The target is a DUF3467 domain-containing protein from Archaea.

Target sequence: MEKKEMPLIQNLDNNPLLSNQHAIVHNPDKFIIDFKGLYPQFTPDNKPQMVLTHKVVVLEPYVAKEFVKSLSDNIKKYEDKFGKIKEPKAVEKARKESKKADKKNKSTTPRPSYMG

Starting minibinder sequence: GDKYIEKFIDPFIEFLINNVGFLDDKSLSLLFRNISAEFSKIFAEKLKKYEFKQTDDPDVFTRQIGDYRYIIVVDPEDKQLFIQIEKQ

Here is the predicted structure of the unmutated complex.
């Protein structure tokens, strides 16, 4: 190990977020990813509540593009090792039901924002 | 007890149906795994109490509340509960 050439690296974020929701928006200069954890919890008074925790990540456009590639590559490695990530059955059933509702509403083209 | 969610059933459903405004213009999707068949049966019975309609798939329940469509899947075979809420 070389003396004085290795800076100390500290992990100052020691509270990981378990994310089950996310939102992504952008402007010309940045992408904003809001990683959300939405969970039911009891208060100390035994009263139920929904707890929202979230962390917001801001990425330059080039960095956001690299992030997507890195995540995609890692998902591919995961699937090569552990098998395809399958859609859960309950999610499939919900998607099929949602499609029936769309047919009932005659959804053929996206609606423009100015339609009344 | 079984799970955190079992103690939660009535308050949880009441929270979901009475607080649609917290969703704004977004959807909500929640998947719970490893639920028991007994919990699934109770949850499904409770959904009927809260005016959810069972579809032609007996595991799938729906309700429209204002601009939001609720689709809830109670799947005892795969031990899953999935909740989808979408603004129409």
């Amino acid at each position: 190990m070389e003396k004085k050439e290795m800076p100390l690296i500290q992990n100052l974020d020691n509270n990981p977020l378990l994310s089950n929701q996310h939102a992504i928006v952008h402007n010309p200069d940045k992408f904003i990813i809001d990683f959300k954890g939405l969970y039911p919890q009891f208060t100390p008074d035994n009263k139920p509540q929904m707890v929202l925790t979230h962390k917001v990540v801001v990425l330059e456009p080039y960095v956001a593009k690299e992030f997507v590639k890195s995540l995609s590559d890692n998902i591919k490695k995961y699937e090569d090792k552990f098998g395809k990530i399958k859609e859960p059955k309950a999610v499939e059933k919900a998607r099929k039901e949602s499609k029936k509702a769309d047919k009932k509403n005659k959804s053929t083209t996206p609606r423009p924002s100015y339609m009344g | 007890g079984d799970k955190y969610i079992e103690k939660f059933i009535d308050p949880f459903i009441e929270f979901l149906i009475n607080n649609v405004g917290f969703l704004d213009d977004k959807s909500l999707s929640l998947l719970f795994r490893n639920i028991s068949a007994e919990f699934s049966k109770i949850f499904a019975e409770k959904l009927k109490k809260y005016e959810f309609k069972q579809t032609d798939d007996p595991d799938v329940f729906t309700r429209q509340i204002g601009d939001y469509r609720y689709i809830i899947v109670v799947d005892p075979e795969d031990k899953q509960l999935f909740i989808q809420i979408e603004k129409q």

Every structure and outcome described here is computed, and none rests on a binding measurement.

What happens with tryptophan in place of the binder's Asp57 and asparagine in place of Gln88? The variant ranks about the same, so the starting sequence remains the working design. Loop residue Asp57 only grazes the target's Lys93, whereas tryptophan lies against Lys96 and Glu97. Position 88 gives up a marginal contact. Losses elsewhere, including Tyr4's contact with the target's Phe42, may offset the added packing.

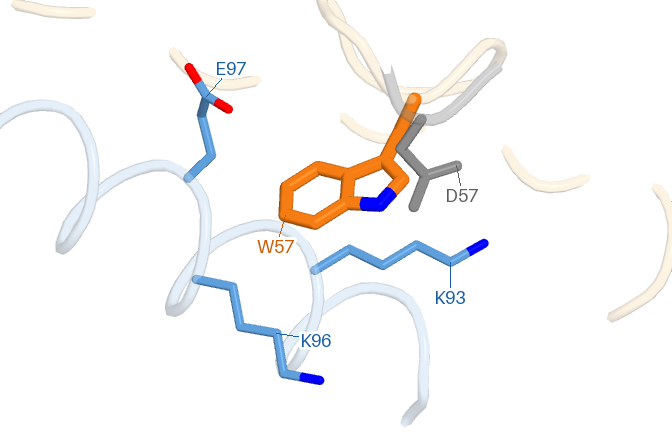
Tryptophan (new side chain, orange) in place of Asp57 (old side chain, gray), with the target's Lys93, Lys96 and Glu97 in blue. Here and below, any dashes link polar atoms that lie close in one sampled model; the text goes by what most predictions agree on, which may be fewer bonds.

How does the binder fare with tryptophan in place of Phe15 and lysine in place of Ile71? It underperforms in silico, and both mutations are dropped. On the binder's helix, Trp15 reaches the target's Leu38 and Met50, where phenylalanine had no steady contact. On its third strand, Lys71 hydrogen-bonds to the target's Ser98 and Ala94 backbone. Putting a charge where isoleucine packed may cost more than those bonds return.

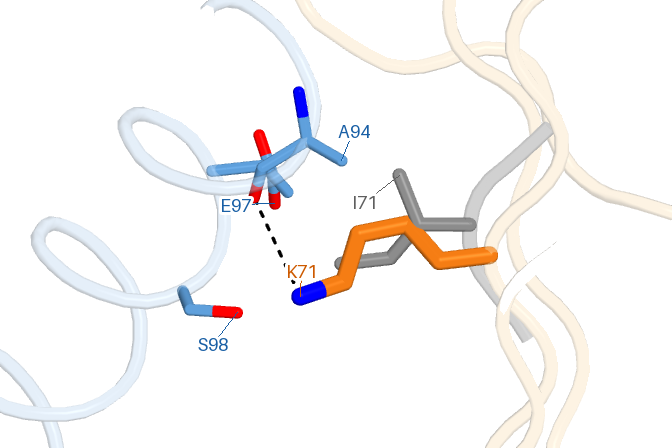
Lysine in place of Ile71, with the target's Ala94, Glu97 and Ser98.

What about tryptophan in place of the binder's Tyr4 and methionine in place of Val73? This variant ranks far worse and is discarded. Tyr4, on the helix, rested on the target's Phe42, and Val73, on the third strand, sat against Ala90, Lys93 and Ala94. Either larger replacement could crowd the interface, but no reliable bound arrangement emerges to show which.

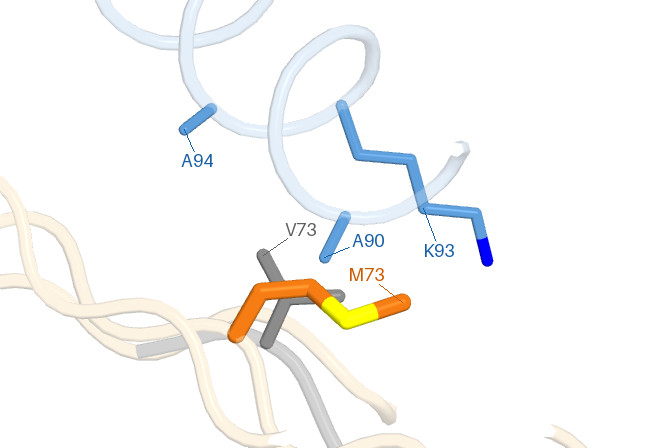
Methionine in place of Val73, with the target's Ala90, Lys93 and Ala94.

Suppose the binder's helix carries valine in place of Pro11 and methionine in place of Phe12? The result is a better predicted binder and becomes the working design. Proline hardly reached the target's Pro48, while valine packs against Pro48 and Gln49. Position 12 shifts from the target's Met50 to Pro40, which the binder's Phe32 now also meets. Removing a proline may steady the helix too, though the two mutations cannot be credited separately.

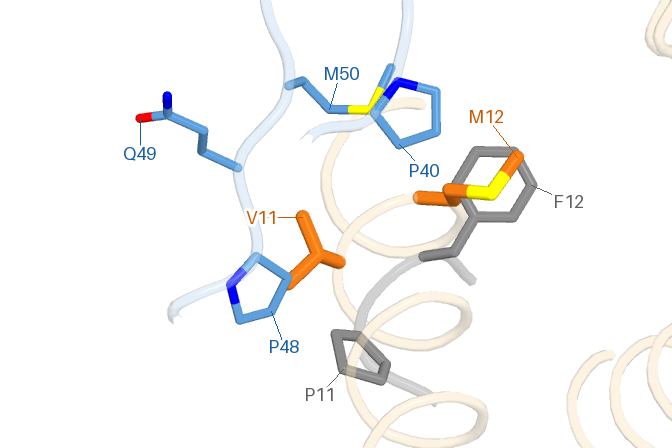
Methionine in place of Phe12 and valine in place of Pro11, with the target's Pro40, Pro48, Gln49 and Met50.

What follows from methionine in place of the binder's Phe15, histidine in place of Leu28 and arginine in place of Thr62? The variant ranks worse and is set aside. In the working design, Phe15 now covers the target's Leu38 and Met50; methionine keeps only Met50. On the first strand, His28 also loses Leu38 and scarcely meets Gln21. Arg62 forms a salt bridge with the target's Glu97, apparently too little to repay the lost hydrophobic packing.

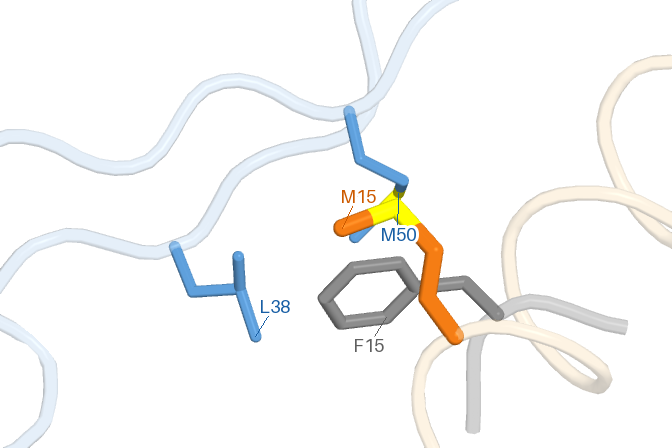
Methionine in place of Phe15, with the target's Leu38 and Met50.

How do glutamate in place of the binder's Asp56 and methionine in place of Ile71 compare? They are predicted to be tolerated, but bring no gain and are not kept. Loop residue Glu56 retains the salt bridge to the target's Lys100 while escaping the like charge of Glu97. Met71 still contacts Ala94 and Glu97 but loses Ser98, so the effects may cancel.

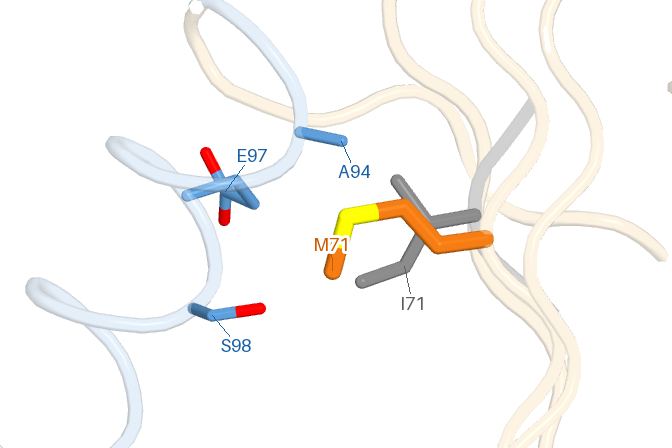
Methionine in place of Ile71, with the target's Ala94, Glu97 and Ser98.

What comes of methionine in place of the binder's Tyr4, alanine in place of Phe82 and proline in place of Lys87? The ranking hardly moves, and the working design stands. Met4 keeps the contact with the target's Phe42, and position 87 makes no steady contact either way. On the fourth strand, Ala82 retains the target's Ala90 but loses Val91 and Ala94. The binder's Leu31 and Gln84 pick those up, perhaps compensating for the missing ring.

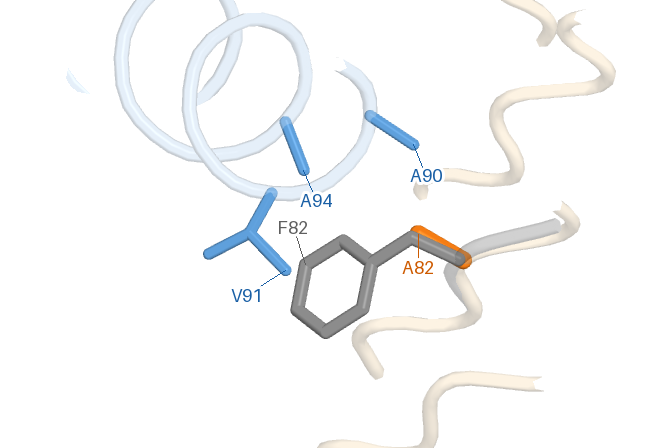
Alanine in place of Phe82, with the target's Ala90, Val91 and Ala94.

And glutamate in place of the binder's Phe15, histidine in place of Arg33 and glutamine in place of Asp57? Together they are expected to reduce affinity, so none is adopted. Glu15 abandons the target's Leu38 and Met50, nonpolar partners ill suited to a carboxylate. His33 loses a faint contact with Pro88. Gln57 trades a salt bridge with the target's Lys93 for hydrogen bonds to that residue's backbone and to Glu97.

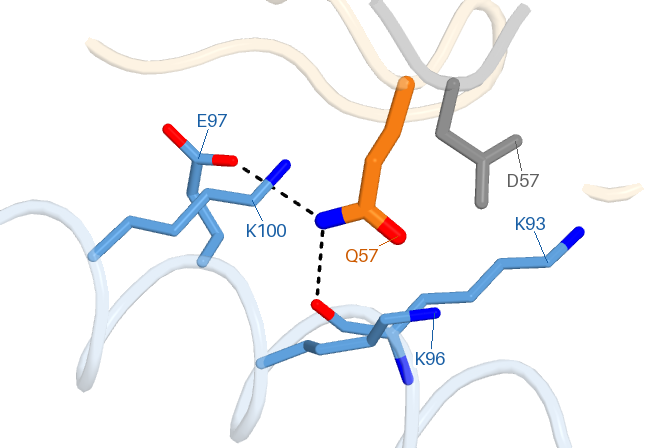
Glutamine in place of Asp57, with the target's Lys93, Lys96, Glu97 and Lys100.

What if the binder has phenylalanine in place of Lys7, tyrosine in place of Phe15 and tyrosine in place of Leu28? It is a poorer predicted binder and goes no further. Phe7 gains packing against the target's Pro48, and Tyr15 keeps Leu38 and Met50. Tyr28 holds Gln21 but loses Leu38. That loss, or a hydroxyl in nonpolar surroundings at position 15, might matter, but the contacts give no clear explanation.

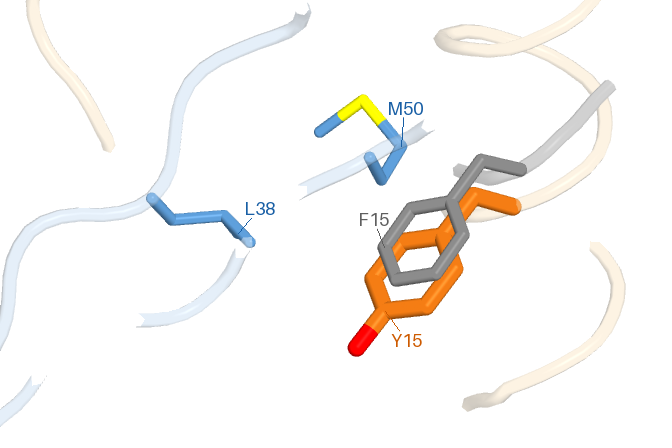
Tyrosine in place of Phe15, with the target's Leu38 and Met50.

Where do histidine in place of the binder's Phe8 and isoleucine in place of Phe82 lead? The pair is predicted to be severely damaging and is rejected. On the helix, His8 keeps the target's Pro40 and Phe42 but loses Gln41, while Ile82 loses Ala94. Since an earlier variant tolerated alanine at 82, the polar histidine is the likelier cause, although isoleucine's branched shape could contribute.

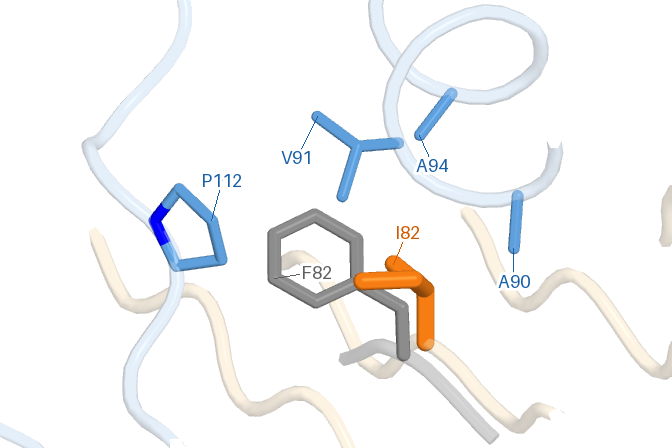
Isoleucine in place of Phe82, with the target's Ala90, Val91, Ala94 and Pro112.

What is the effect of isoleucine in place of the binder's Phe15, arginine in place of Lys26 and alanine in place of Glu86? The variant underperforms in silico, leaving the working design unchanged. Ile15 reaches the target's Met50 but not Leu38, and the neighbouring Val11 and Met12 also shed contacts. Ala86, on the fourth strand, cannot make glutamate's hydrogen bond to the target's Ser98. Loop position 26 had little contact to lose.

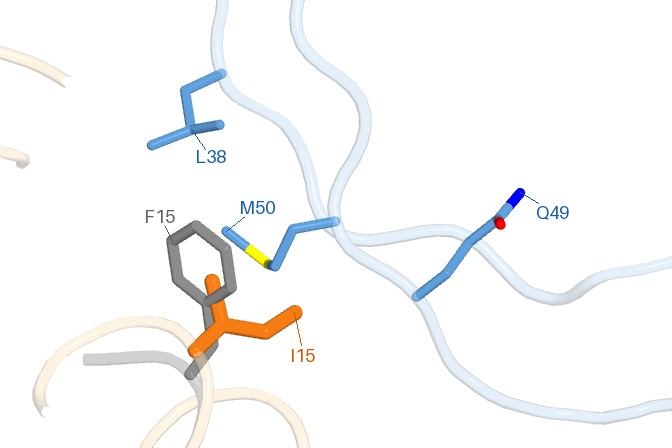
Isoleucine in place of Phe15, with the target's Leu38, Gln49 and Met50.

How about leucine in place of the binder's Tyr4, methionine in place of Phe8 and tyrosine in place of Phe32? This variant outperforms the working design in silico by a wide margin and replaces it. Leu4 preserves the contact with the target's Phe42. Flexible Met8 adds Pro48 to Pro40, Gln41 and Phe42. On the first strand, Tyr32 keeps Pro40, gains Tyr39 and hydrogen-bonds to the target's Leu38 backbone. Closer fit and a satisfied hydroxyl plausibly both help, but no mutation is tested alone.

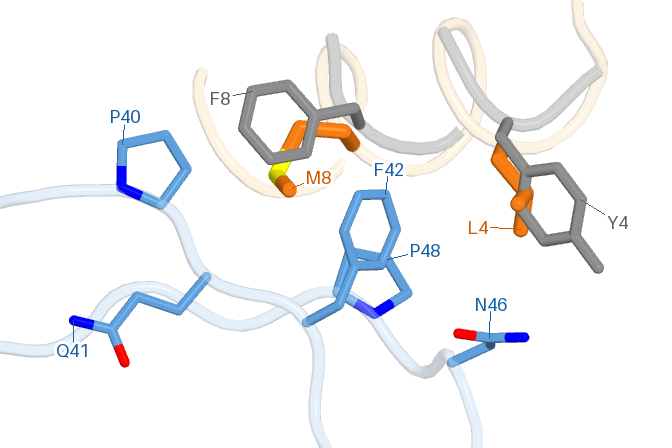
Methionine in place of Phe8 and leucine in place of Tyr4, with the target's Pro40, Gln41, Phe42, Asn46 and Pro48.

What results from tyrosine in place of the binder's Met8 and tryptophan in place of Val11? The variant ranks much worse, so methionine and valine stay. Tyr8 hydrogen-bonds to the target's Gln41 backbone, but Trp11 leaves Pro48 and Gln49 for Met50, and the binder's Phe15 loses Leu38. The bulky rings may disturb how the helix sits.

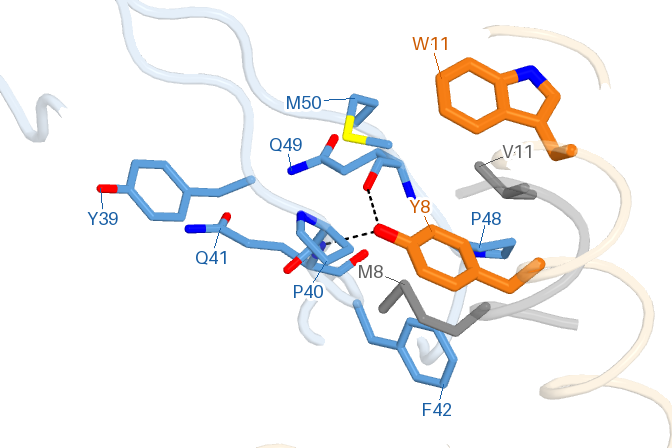
Tyrosine in place of Met8 and tryptophan in place of Val11, with the target's Tyr39 to Phe42 and Pro48 to Met50.

How does the binder respond to aspartate in place of Asn18 and serine in place of Gly21? The predicted effect is neutral, and neither is carried forward. Both helix positions lack steady target contact before and after, which probably explains the indifference.

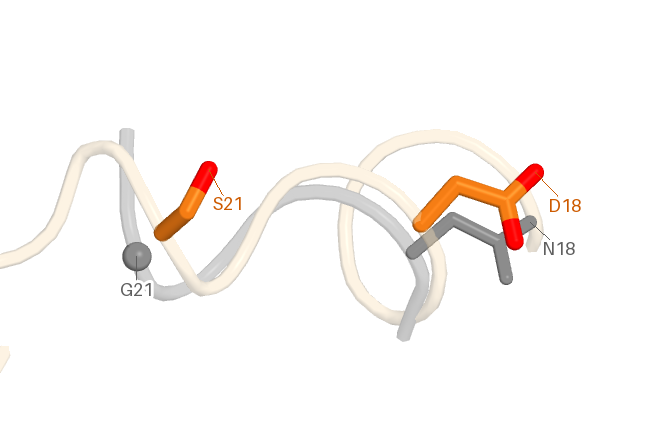
Aspartate in place of Asn18 and serine in place of Gly21, with no target residue near enough to be drawn.

What of valine in place of the binder's Ser29, glutamate in place of Gln80 and leucine in place of Gln84? These strand mutations rank level with the working design, which is retained. Val29, like serine, only brushes the target's Asn20 and Gln21. Glu80 keeps a hydrogen bond to the Ala90 backbone but loses packing there, while Leu84 gains packing on Ala94, possibly an even exchange.

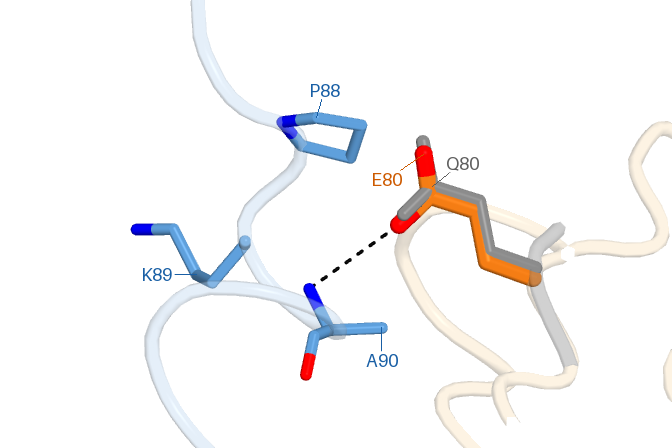
Glutamate in place of Gln80, with the target's Pro88, Lys89 and Ala90.

What happens with phenylalanine in place of the binder's Met8 and valine in place of Glu86? Predicted affinity falls, and both are declined. Phe8 meets the same target residues as methionine, so contacts alone reveal no fault there. Val86 loses the hydrogen bond to the target's Ser98, as alanine did in another variant that ranked worse, which suggests that this bond is useful.

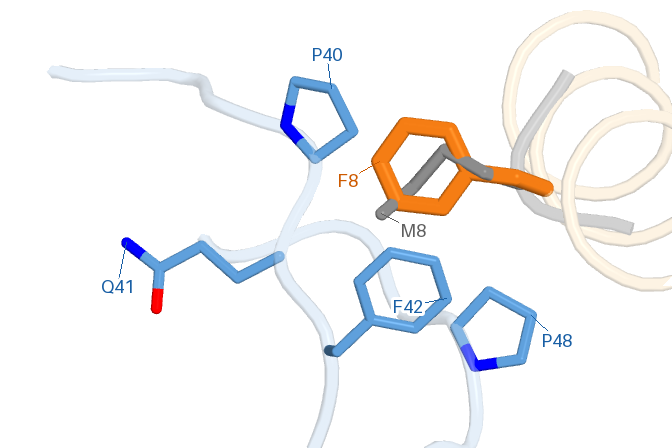
Phenylalanine in place of Met8, with the target's Pro40, Gln41, Phe42 and Pro48.

The best design overall carries Leu4, Met8, Val11, Met12 and Tyr32. It ranks far better than the start and has a confidently predicted interface.

Final sequence: GDKLIEKMIDVMIEFLINNVGFLDDKSLSLLYRNISAEFSKIFAEKLKKYEFKQTDDPDVFTRQIGDYRYIIVVDPEDKQLFIQIEKQ

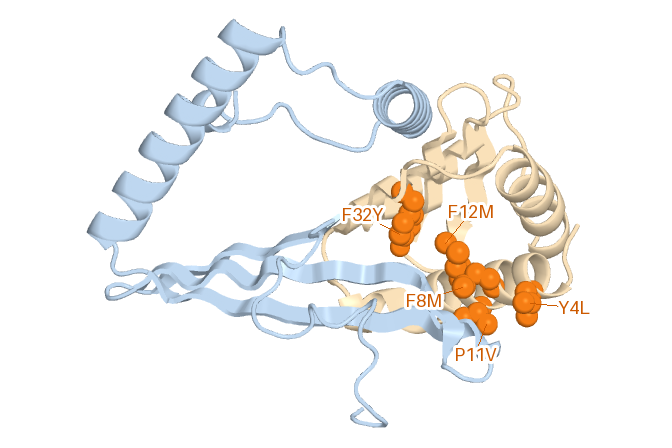
The whole final complex, with the target pale blue, the binder pale orange and the side chains that differ from the start as orange spheres.

The predictions favor a close-fitting, mostly nonpolar surface against the target's strands: the binder's Leu4 on Phe42, Met8 across Pro40 to Phe42 and Pro48, Val11 on Pro48 and Gln49, and Met12 on Pro40 and Met50. They also favor Phe15 spanning the target's Leu38 and Met50, Leu28 beside Gln21, and Tyr32 combining ring packing with a hydrogen bond to the Leu38 backbone.

Against the target's helix, the favored design places hydrophobic Ile71, Val73 and Phe82 along the stretch from Ala90 to Ser98, with some latitude at 71 and 82. Its acidic loop residues pair with the target's Lys93 and Lys100, and its Glu86 hydrogen-bonds to Ser98.

Because the mutations come in groups, the cautions are inferences. The predictions argue against replacing the binder's Phe15 or Leu28, putting rings at 8, introducing tryptophan at 4 or 11, enlarging Val73, charging position 71, or removing the polar group at 86.